The nanobody in this design run covers a mixed patch on SixA, a phosphohistidine phosphatase from Methylococcaceae. A strand and its neighbouring loops offer hydrophobic side chains, while acidic residues and the exposed backbone at the end of a helix provide polar partners. The starting binder reaches this surface mainly through CDR2 and CDR3.

Target sequence: MAKTLMLLRHGKSDWEVDADDFNRPLKKRGKKAAVRIGQWMRKQKLKPGLIVTSPAVRAQTTAERASEALGFAGAEIIRDQRLYEAELADFKAVLSDCPADIGRILLVGHNPGLETLLHYLVAGIEMPDDGKLLATATLAVLTMPSDWTELNEHCAKLVSITRASSLS

Starting binder sequence: QVQLVETGGGLVQAGGSLRLSCAASGNSLNNNIVGWFRQAPGKQRELVAAIYRRGSTSYADSVKGRFTISRDNTKGSVYLQMNSLKPEDTAVYYCAALLRADPDRYRLYWGRGTQVTVSS

Here is the predicted structure of the unmutated complex.
């Protein structure tokens, strides 16, 4: 039975705040973009069975706002440090640690890790005209193999990439 | 329906040890992600240790080397062995487990907590 992986890059962060990288917050428009993605996911019936986020403030806030918009107000979101500055091996470990029978997972994280993972999982991705495969607040939806531990190169099919900025 | 119950808390002298236990009513905790959290008065609840579905573990820096999380698959329980306890370890300790909430999703379920007090 096929599984669904959703990859969400955090919303636009606020570089004008004097904070270290881990604590850099979202801009107002970044928070709004997260809400729009969550609303779109709800309309598309893309309700995840589990949300796992980088604990960095901008990623965690993105996950929280999207979850609220999905109808997950007060929903449990798992914070996993391995998604902060993640490499391919980190993503594999996180997914392997998820419940084996979960059908849909939303990961919220950062570039370049998310783009690296996406290129690893899906062959022949067409780059958008502006070269930004996963802009901030962009959701990729993938059809995955039936086993979260079998994350082989090009094992997935891309269903969609949706930018919050393209939603009305 | 699922209730998590923490046991093993109490008063202990600095340098001493305690073993906390977490069990679920009506469910085994085998193959579940389980975490121990703690909350001192006036502080935010913080993750102390986690054991993942496939048996890997993680620890907060403040307890690494002193605390060990483990699983007893026979009893379906999860333990936190706390050694070399310090007064700053004083807190209410909570077990949390990632359990199936409905056919489509998992959520974290929390116990009511157990008090650990470390006297100097």
């Amino acid at each position: 039975m096929a599984k669904t992986l959703m990859l969400l890059r955090h919303g636009k962060s606020d570089w004008e705040v004097d904070a270290d990288d881990f604590n850099r917050p979202l801009k107002k428009r970044g928070k709004k973009a997260a809400v729009r993605i969550g609303q779109w996911m709800r309309k598309q019936k893309l309700k995840p069975g589990l949300i796992v986020t980088s604990p960095a403030v901008r990623a965690q806030t993105t996950a929280e706002r999207a979850s609220e918009a999905l109808g997950f107000a007060g929903a449990e979101i798992i914070r996993d440090q391995r998604l902060y500055e993640a490499e391919l091996a980190d993503f594999k470990a996180v997914l392997s640690d998820c419940p084996a029978d979960i059908g849909r997972i939303l990961l919220v994280g950062h570039n370049p890790g998310l783009e690296t993972l996406l290129h690893y999982l899906v062959a022949g991705i067409e780059m958008p005209d502006d070269g930004k495969l996963l802009a901030t607040a962009t959701l990729a939806v993938l059809t995955m193999p039936s086993d979260w531990t079998e994350l082989n190169e090009h094992c997935a099919k891309l269903v969609s990439i949706t930018r919050a900025s393209s939603l009305s | 329906q699922v209730q998590l119950v923490e046991t093993g808390g109490g008063l202990v002298q600095a340098g001493g040890s305690l073993r906390l236990s977490c069990a679920a009513s009506g469910n085994s905790l085998n193959n579940n992600i389980v975490g121990w959290f703690r909350q001192a008065p006036g502080k935010q609840r913080e993750l102390v240790a986690a054991i993942y579905r496939r048996g890997s573990t993680s620890y907060a820096d403040s307890v690494k080397g002193r605390f060990t999380i483990s699983r007893d698959n026979t009893k379906g329980s999860v333990y936190l062995q706390m050694n070399s306890l310090k007064p700053e370890d004083t807190a209410v300790y909570y077990c949390a487990a990632l359990l199936r909430a409905d056919p489509d999703r998992y959520r974290l379920y929390w116990g009511r907590g157990t008090q650990v007090t470390v006297s100097s």

Every structure here is predicted, and every outcome comes from a computed assessment of the interface rather than a measurement. Numbering runs sequentially along each chain, without an antibody scheme. Each trial alters the best design so far, called the template, and is compared with it.

## Trial 1: Arg53 to Trp, Leu108 to Arg

The binder's Arg53, in CDR2, hydrogen bonds to the backbone of target Ser96 and Cys98 and lies against Asp97, Pro99 and Ala100. Leu108, in CDR3, rests on target Glu76 and Ile78.

The variant ranks lower, with no reliable placement on the target. Tryptophan probably cannot reproduce arginine's hydrogen bonds, and a charge may suit Ile78 poorly. Either substitution could be responsible.

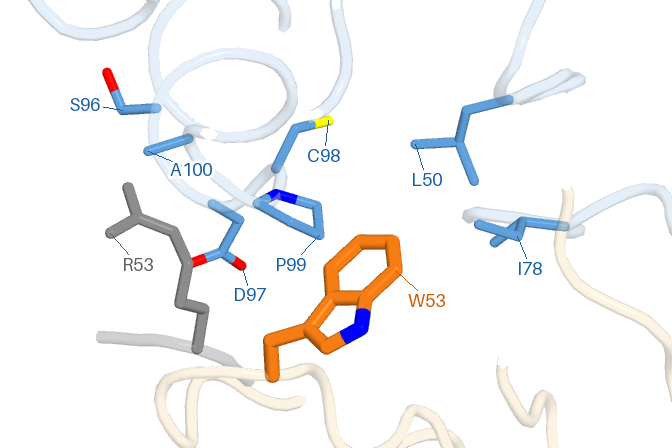
Arg53 to Trp near target Ser96 to Ala100, with the old side chain gray, the new one orange and target residues blue. Dashes in these pictures mark polar contacts in a single prediction; the text follows the consensus of the predictions, so the two can differ.

## Trial 2: Tyr106 to Gly

Tyr106 in CDR3 makes a backbone-to-backbone hydrogen bond with target Gly49, packs against Pro99, Asp101 and Ile102, and hydrogen bonds to Asp101.

Computed binding goes down, and the binder's position becomes uncertain. Glycine could still make the backbone bond, so the likely costs are the missing ring and hydroxyl, along with a floppier loop.

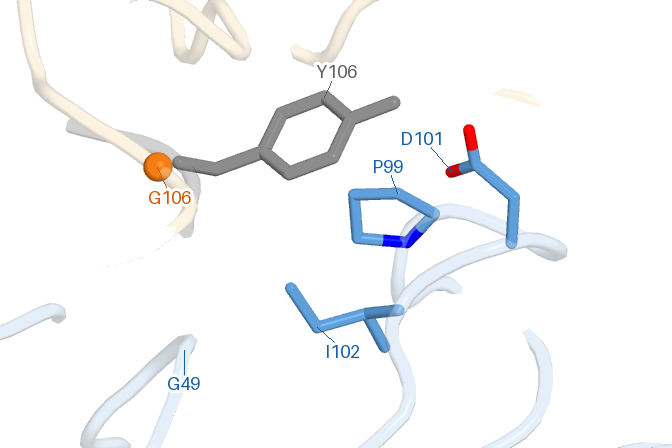
Tyr106 to Gly beside target Gly49, Pro99, Asp101 and Ile102, with the variant overlaid on the template's pose.

## Trial 3: Arg53 to Lys, Arg105 to His

Arg53 bonds to the target backbone at Ser96 and Cys98, while Arg105 in CDR3 leans on target Gly49 and Phe72.

This pair makes a poorer predicted binder, without a trustworthy pose. Lysine keeps the charge but lacks the broad guanidinium group that can span several carbonyls. That may matter, although the shorter histidine could equally explain the result.

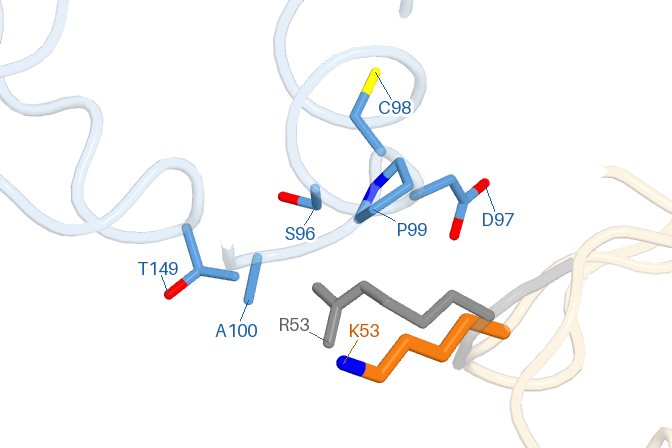
Arg53 to Lys, with target Ser96 to Ala100 and Thr149.

## Trial 4: Ser28 to Thr, Ile33 to Pro

Both positions are in CDR1. Ser28 has no lasting contact with the target, and Ile33 only grazes target Asp97.

The ranking is about the same, so the template stays. Thr28 remains out of contact, Pro33 settles against target Pro99, and the binder's Arg54 picks up target Thr149. These added contacts bring no evident benefit.

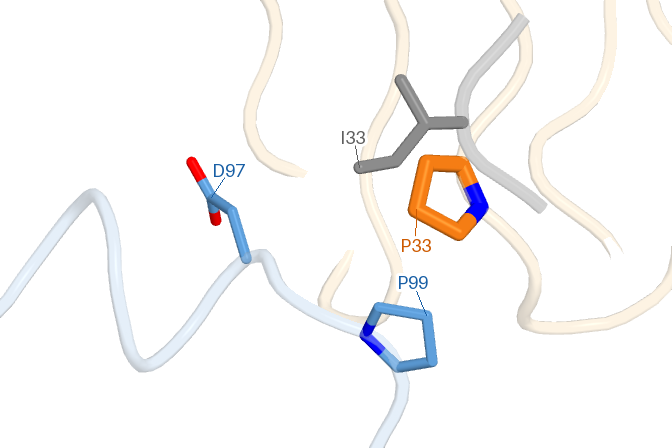
Ile33 to Pro beside target Asp97 and Pro99.

## Trial 5: Arg54 to Val, Arg107 to Leu

Arg54 in CDR2 lies against target Ser96, and Arg107 in CDR3 against target Glu76.

The modelled interaction gets weaker, and no dependable pose emerges. Two positive charges give way to hydrophobic groups beside an acidic surface, a plausible mismatch, but their effects cannot be separated here.

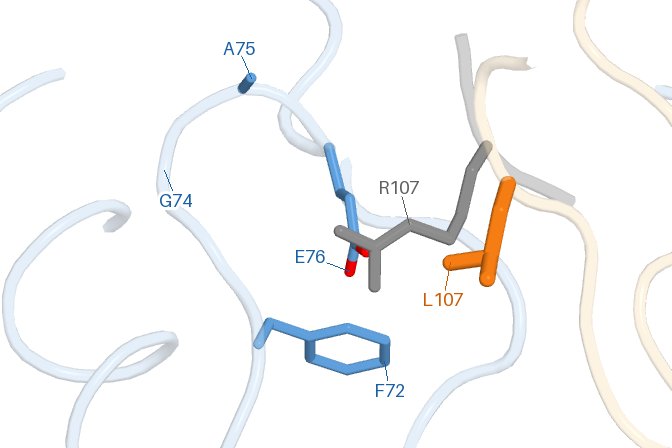
Arg107 to Leu near target Phe72, Gly74, Ala75 and Glu76.

## Trial 6: Arg54 to Ile

Here the binder's Arg54, which touches target Ser96, changes alone.

The design ranks lower and cannot be placed with confidence. Losing this arginine is therefore enough to hurt the prediction. Both valine and isoleucine are short, branched and nonpolar, which suggests that the polar surroundings of target Ser96 and Asp97 prefer a long, charged neighbour.

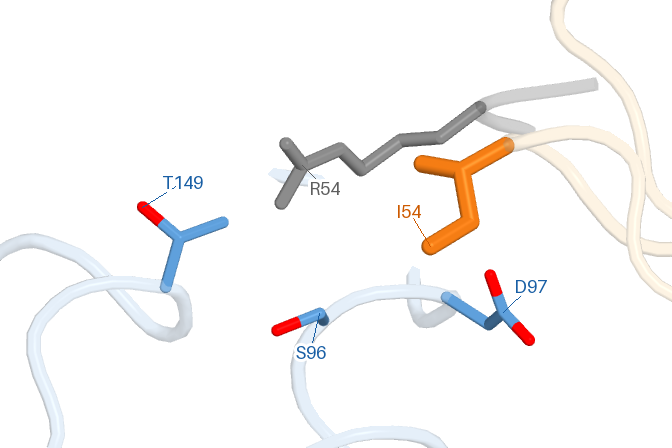
Arg54 to Ile near target Ser96, Asp97 and Thr149.

## Trial 7: Ile33 to Pro, Ser58 to Tyr

Ile33 brushes target Asp97, while Ser58 in CDR2 has no consistent partner on the target.

Computed binding is essentially unchanged, and neither substitution is kept. Pro33 again meets target Pro99, and Tyr58 finds no partner. The binder's Arg54 trades target Ser96 for packing and a hydrogen bond with Thr149, apparently an even exchange.

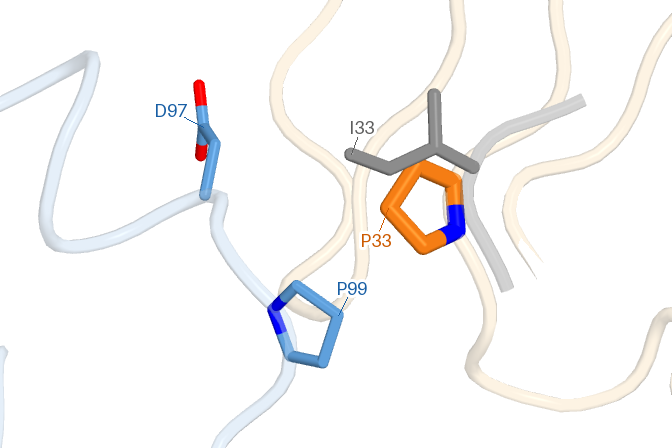
Ile33 to Pro, shown with target Asp97 and Pro99.

## Trial 8: Leu99 to Gly, Arg100 to Lys

In CDR3, the binder's Leu99 makes no regular target contact, and Arg100 forms a salt bridge with target Asp101.

The result is a better predicted binder and becomes the template. Lys100 keeps the salt bridge, and Gly99 stays out of contact. The gains appear in CDR2: Tyr52 packs against target Asp80, Arg54 makes a backbone hydrogen bond to Asp97, and Ser56 hydrogen bonds to Arg82. A reshaped CDR3 may let the binder seat differently, though neither substitution can take the credit alone.

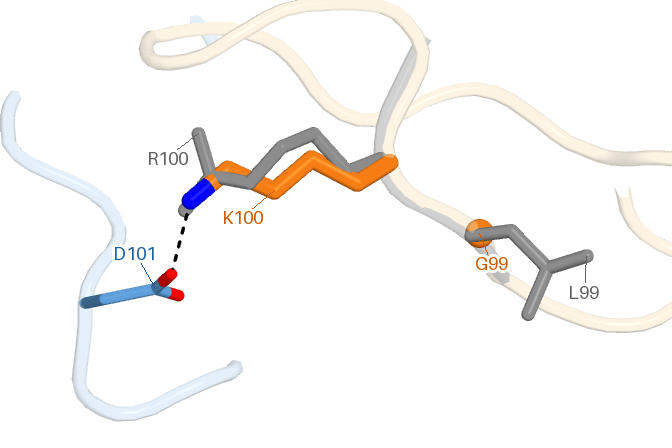
Arg100 to Lys and Leu99 to Gly, with target Asp101.

## Trial 9: Tyr52 to Phe, Leu108 to Tyr

The binder's Tyr52 now sits against target Asp80, Arg82 and Asp97, and Leu108 against Ile78.

Computed binding goes down sharply, leaving no credible pose. Phenylalanine removes a hydroxyl from among charged residues, while tyrosine may be too bulky for the space beside Ile78. One or both could contribute.

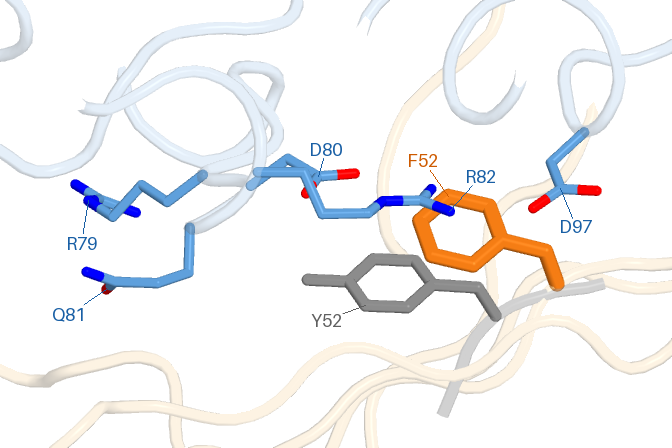
Tyr52 to Phe near target Arg79 to Arg82 and Asp97.

## Trial 10: Arg107 to Ser

In the current template, Arg107 both packs against target Glu76 and forms a salt bridge with it.

The variant ranks about level and is not carried forward. Ser107 hydrogen bonds to the backbone of Glu76 instead. The salt bridge seems dispensable, at least when another polar contact replaces it.

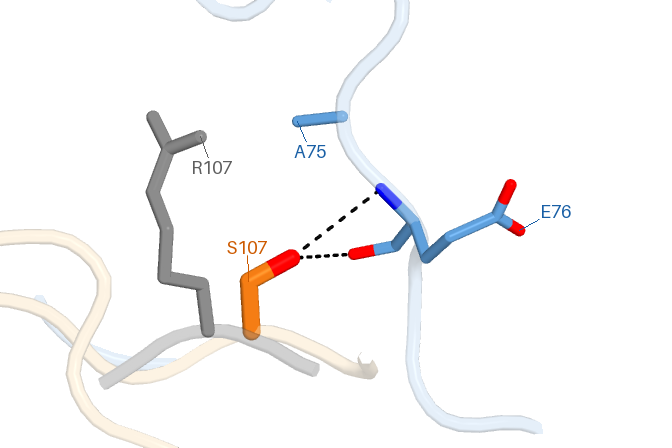
Arg107 to Ser beside target Ala75 and Glu76.

## Trial 11: Leu98 to Glu, Arg107 to Lys

Leu98 in CDR3 nestles among target Leu50, Ile78 and Pro99. Arg107 pairs with target Glu76.

The modelled interaction gets much weaker, and the pose is unresolved. Because position 107 tolerates serine and lysine preserves its charge, Glu98 is the likelier cause. Burying a carboxylate among hydrophobic residues strips away its water without supplying a partner.

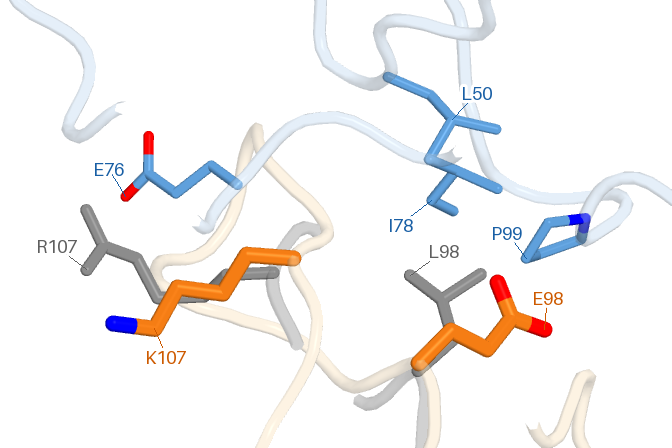
Leu98 to Glu and Arg107 to Lys, with target Leu50, Glu76, Ile78 and Pro99.

## Trial 12: Tyr52 to Asn, Arg53 to Tyr

Tyr52 contacts target Asp80, Arg82 and Asp97. Its neighbour Arg53 lies against Asp97 and hydrogen bonds to the backbone of Ser96, Asp97 and Cys98.

This variant is a poorer predicted binder with no well-defined placement. Asparagine gives up the ring's reach, and tyrosine offers fewer hydrogen bond donors than arginine. Both losses are plausible causes, and neither is isolated.

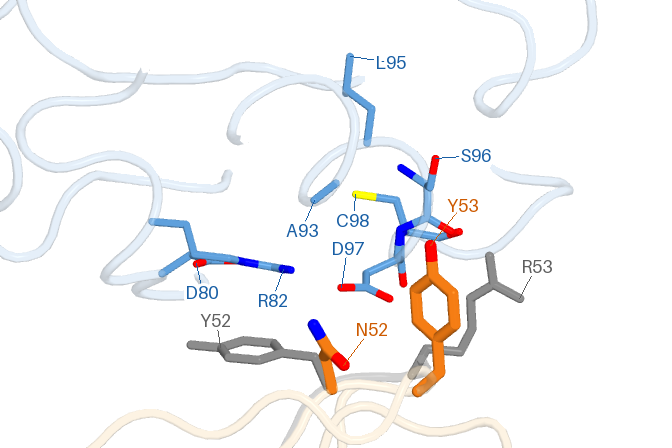
Tyr52 to Asn and Arg53 to Tyr near target Asp80, Arg82 and Leu95 to Cys98, with the variant overlaid on the template's pose.

## Trial 13: Ser28 to Ile, Asp102 to Ser

Neither the binder's Ser28 in CDR1 nor its Asp102 in CDR3 holds a steady contact with the target.

Computed binding goes up, and both substitutions enter the template. The new residues also stay clear of the target, so contacts do not explain the gain. Loop shape, or one less negative charge facing an acidic patch, might contribute.

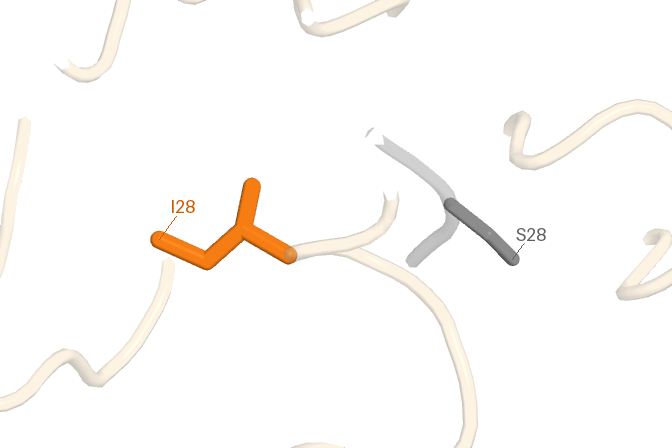
Ser28 to Ile, with the old binder overlaid on the new pose and no target residue near enough to draw.

## Trial 14: Ile33 to Gln

Ile33 in CDR1 still has only a glancing contact with target Asp97.

The design ranks far higher and becomes the template. Gln33 lightly touches target Ile78 and Arg79, too little to account for such a large gain. Since proline here, in paired trials, made no clear difference, the benefit probably involves more than removing isoleucine. A flexible, polar side chain may help the surrounding interface settle.

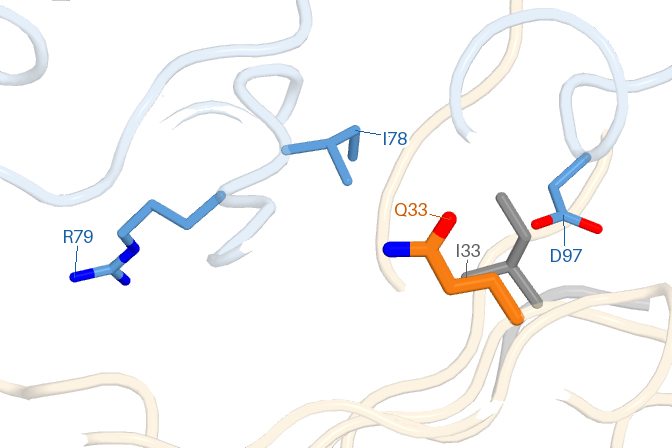
Ile33 to Gln with target Ile78, Arg79 and Asp97.

## Trial 15: Ser56 to Arg

Ser56 in CDR2 hydrogen bonds to target Arg82.

The modelled interaction gets weaker, so serine stays. Arg56 reaches target Ala93 but also puts its positive charge close to Arg82. Repulsion in place of a hydrogen bond is the likely explanation.

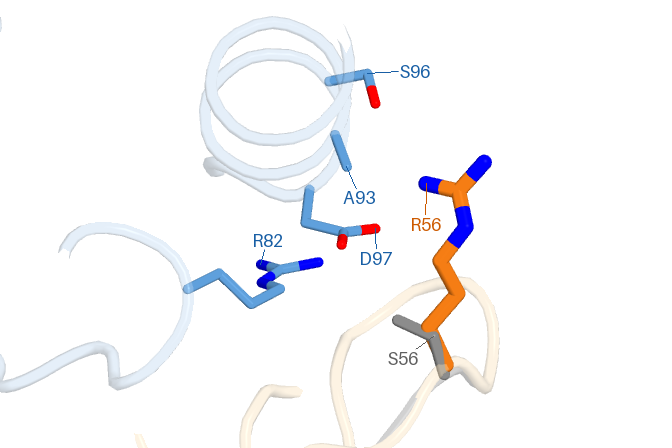
Ser56 to Arg near target Arg82, Ala93, Ser96 and Asp97.

## What this target wants

The best design comes from trial 14. It carries Ser28 to Ile, Ile33 to Gln, Leu99 to Gly, Arg100 to Lys and Asp102 to Ser, and ranks far above the start with a confidently predicted interface.

Final binder sequence: QVQLVETGGGLVQAGGSLRLSCAASGNILNNNQVGWFRQAPGKQRELVAAIYRRGSTSYADSVKGRFTISRDNTKGSVYLQMNSLKPEDTAVYYCAALGKASPDRYRLYWGRGTQVTVSS

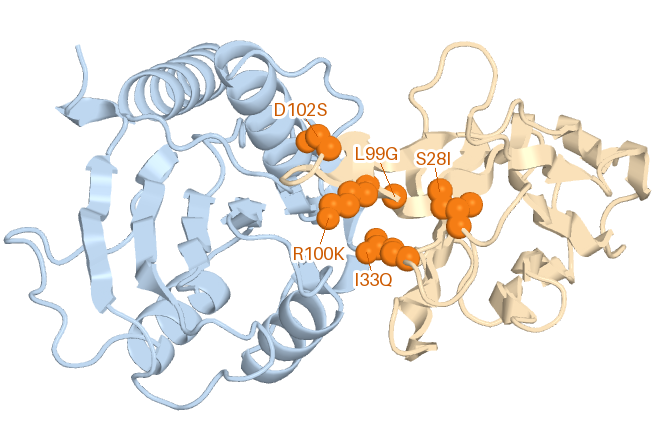
The final complex, with the target pale blue, the binder pale orange and side chains that differ from the start as orange spheres.

In CDR3, the predictions favor a hydrophobic Leu98 against target Leu50, Ile78 and Pro99, with Leu108 also covering Ile78. Tyr106 supplies both a ring for packing and hydrogen bonding, while a positive residue at 100 pairs with target Asp101. Position 107 accepts a small polar residue, and in the final model it is Arg105 that forms the salt bridge with target Glu76.

In CDR2, they favor Tyr52 hydrogen bonding to target Asp80, Arg53 gripping the backbone from Ser96 to Cys98, Arg54 pairing with Asp97, and a small, neutral Ser56 beside Arg82. The case for Tyr52, Arg53, Leu98 and Leu108 rests on contacts and paired substitutions only. Glutamine is the preferred residue tried at position 33, and framework residues Phe37, Arg45 and Leu47 complete the interface around target Arg79.

The predictions argue against burying charge in the hydrophobic patch, stripping the side chain from Tyr106, putting a branched hydrophobic residue at 54, or placing a positive charge next to target Arg82.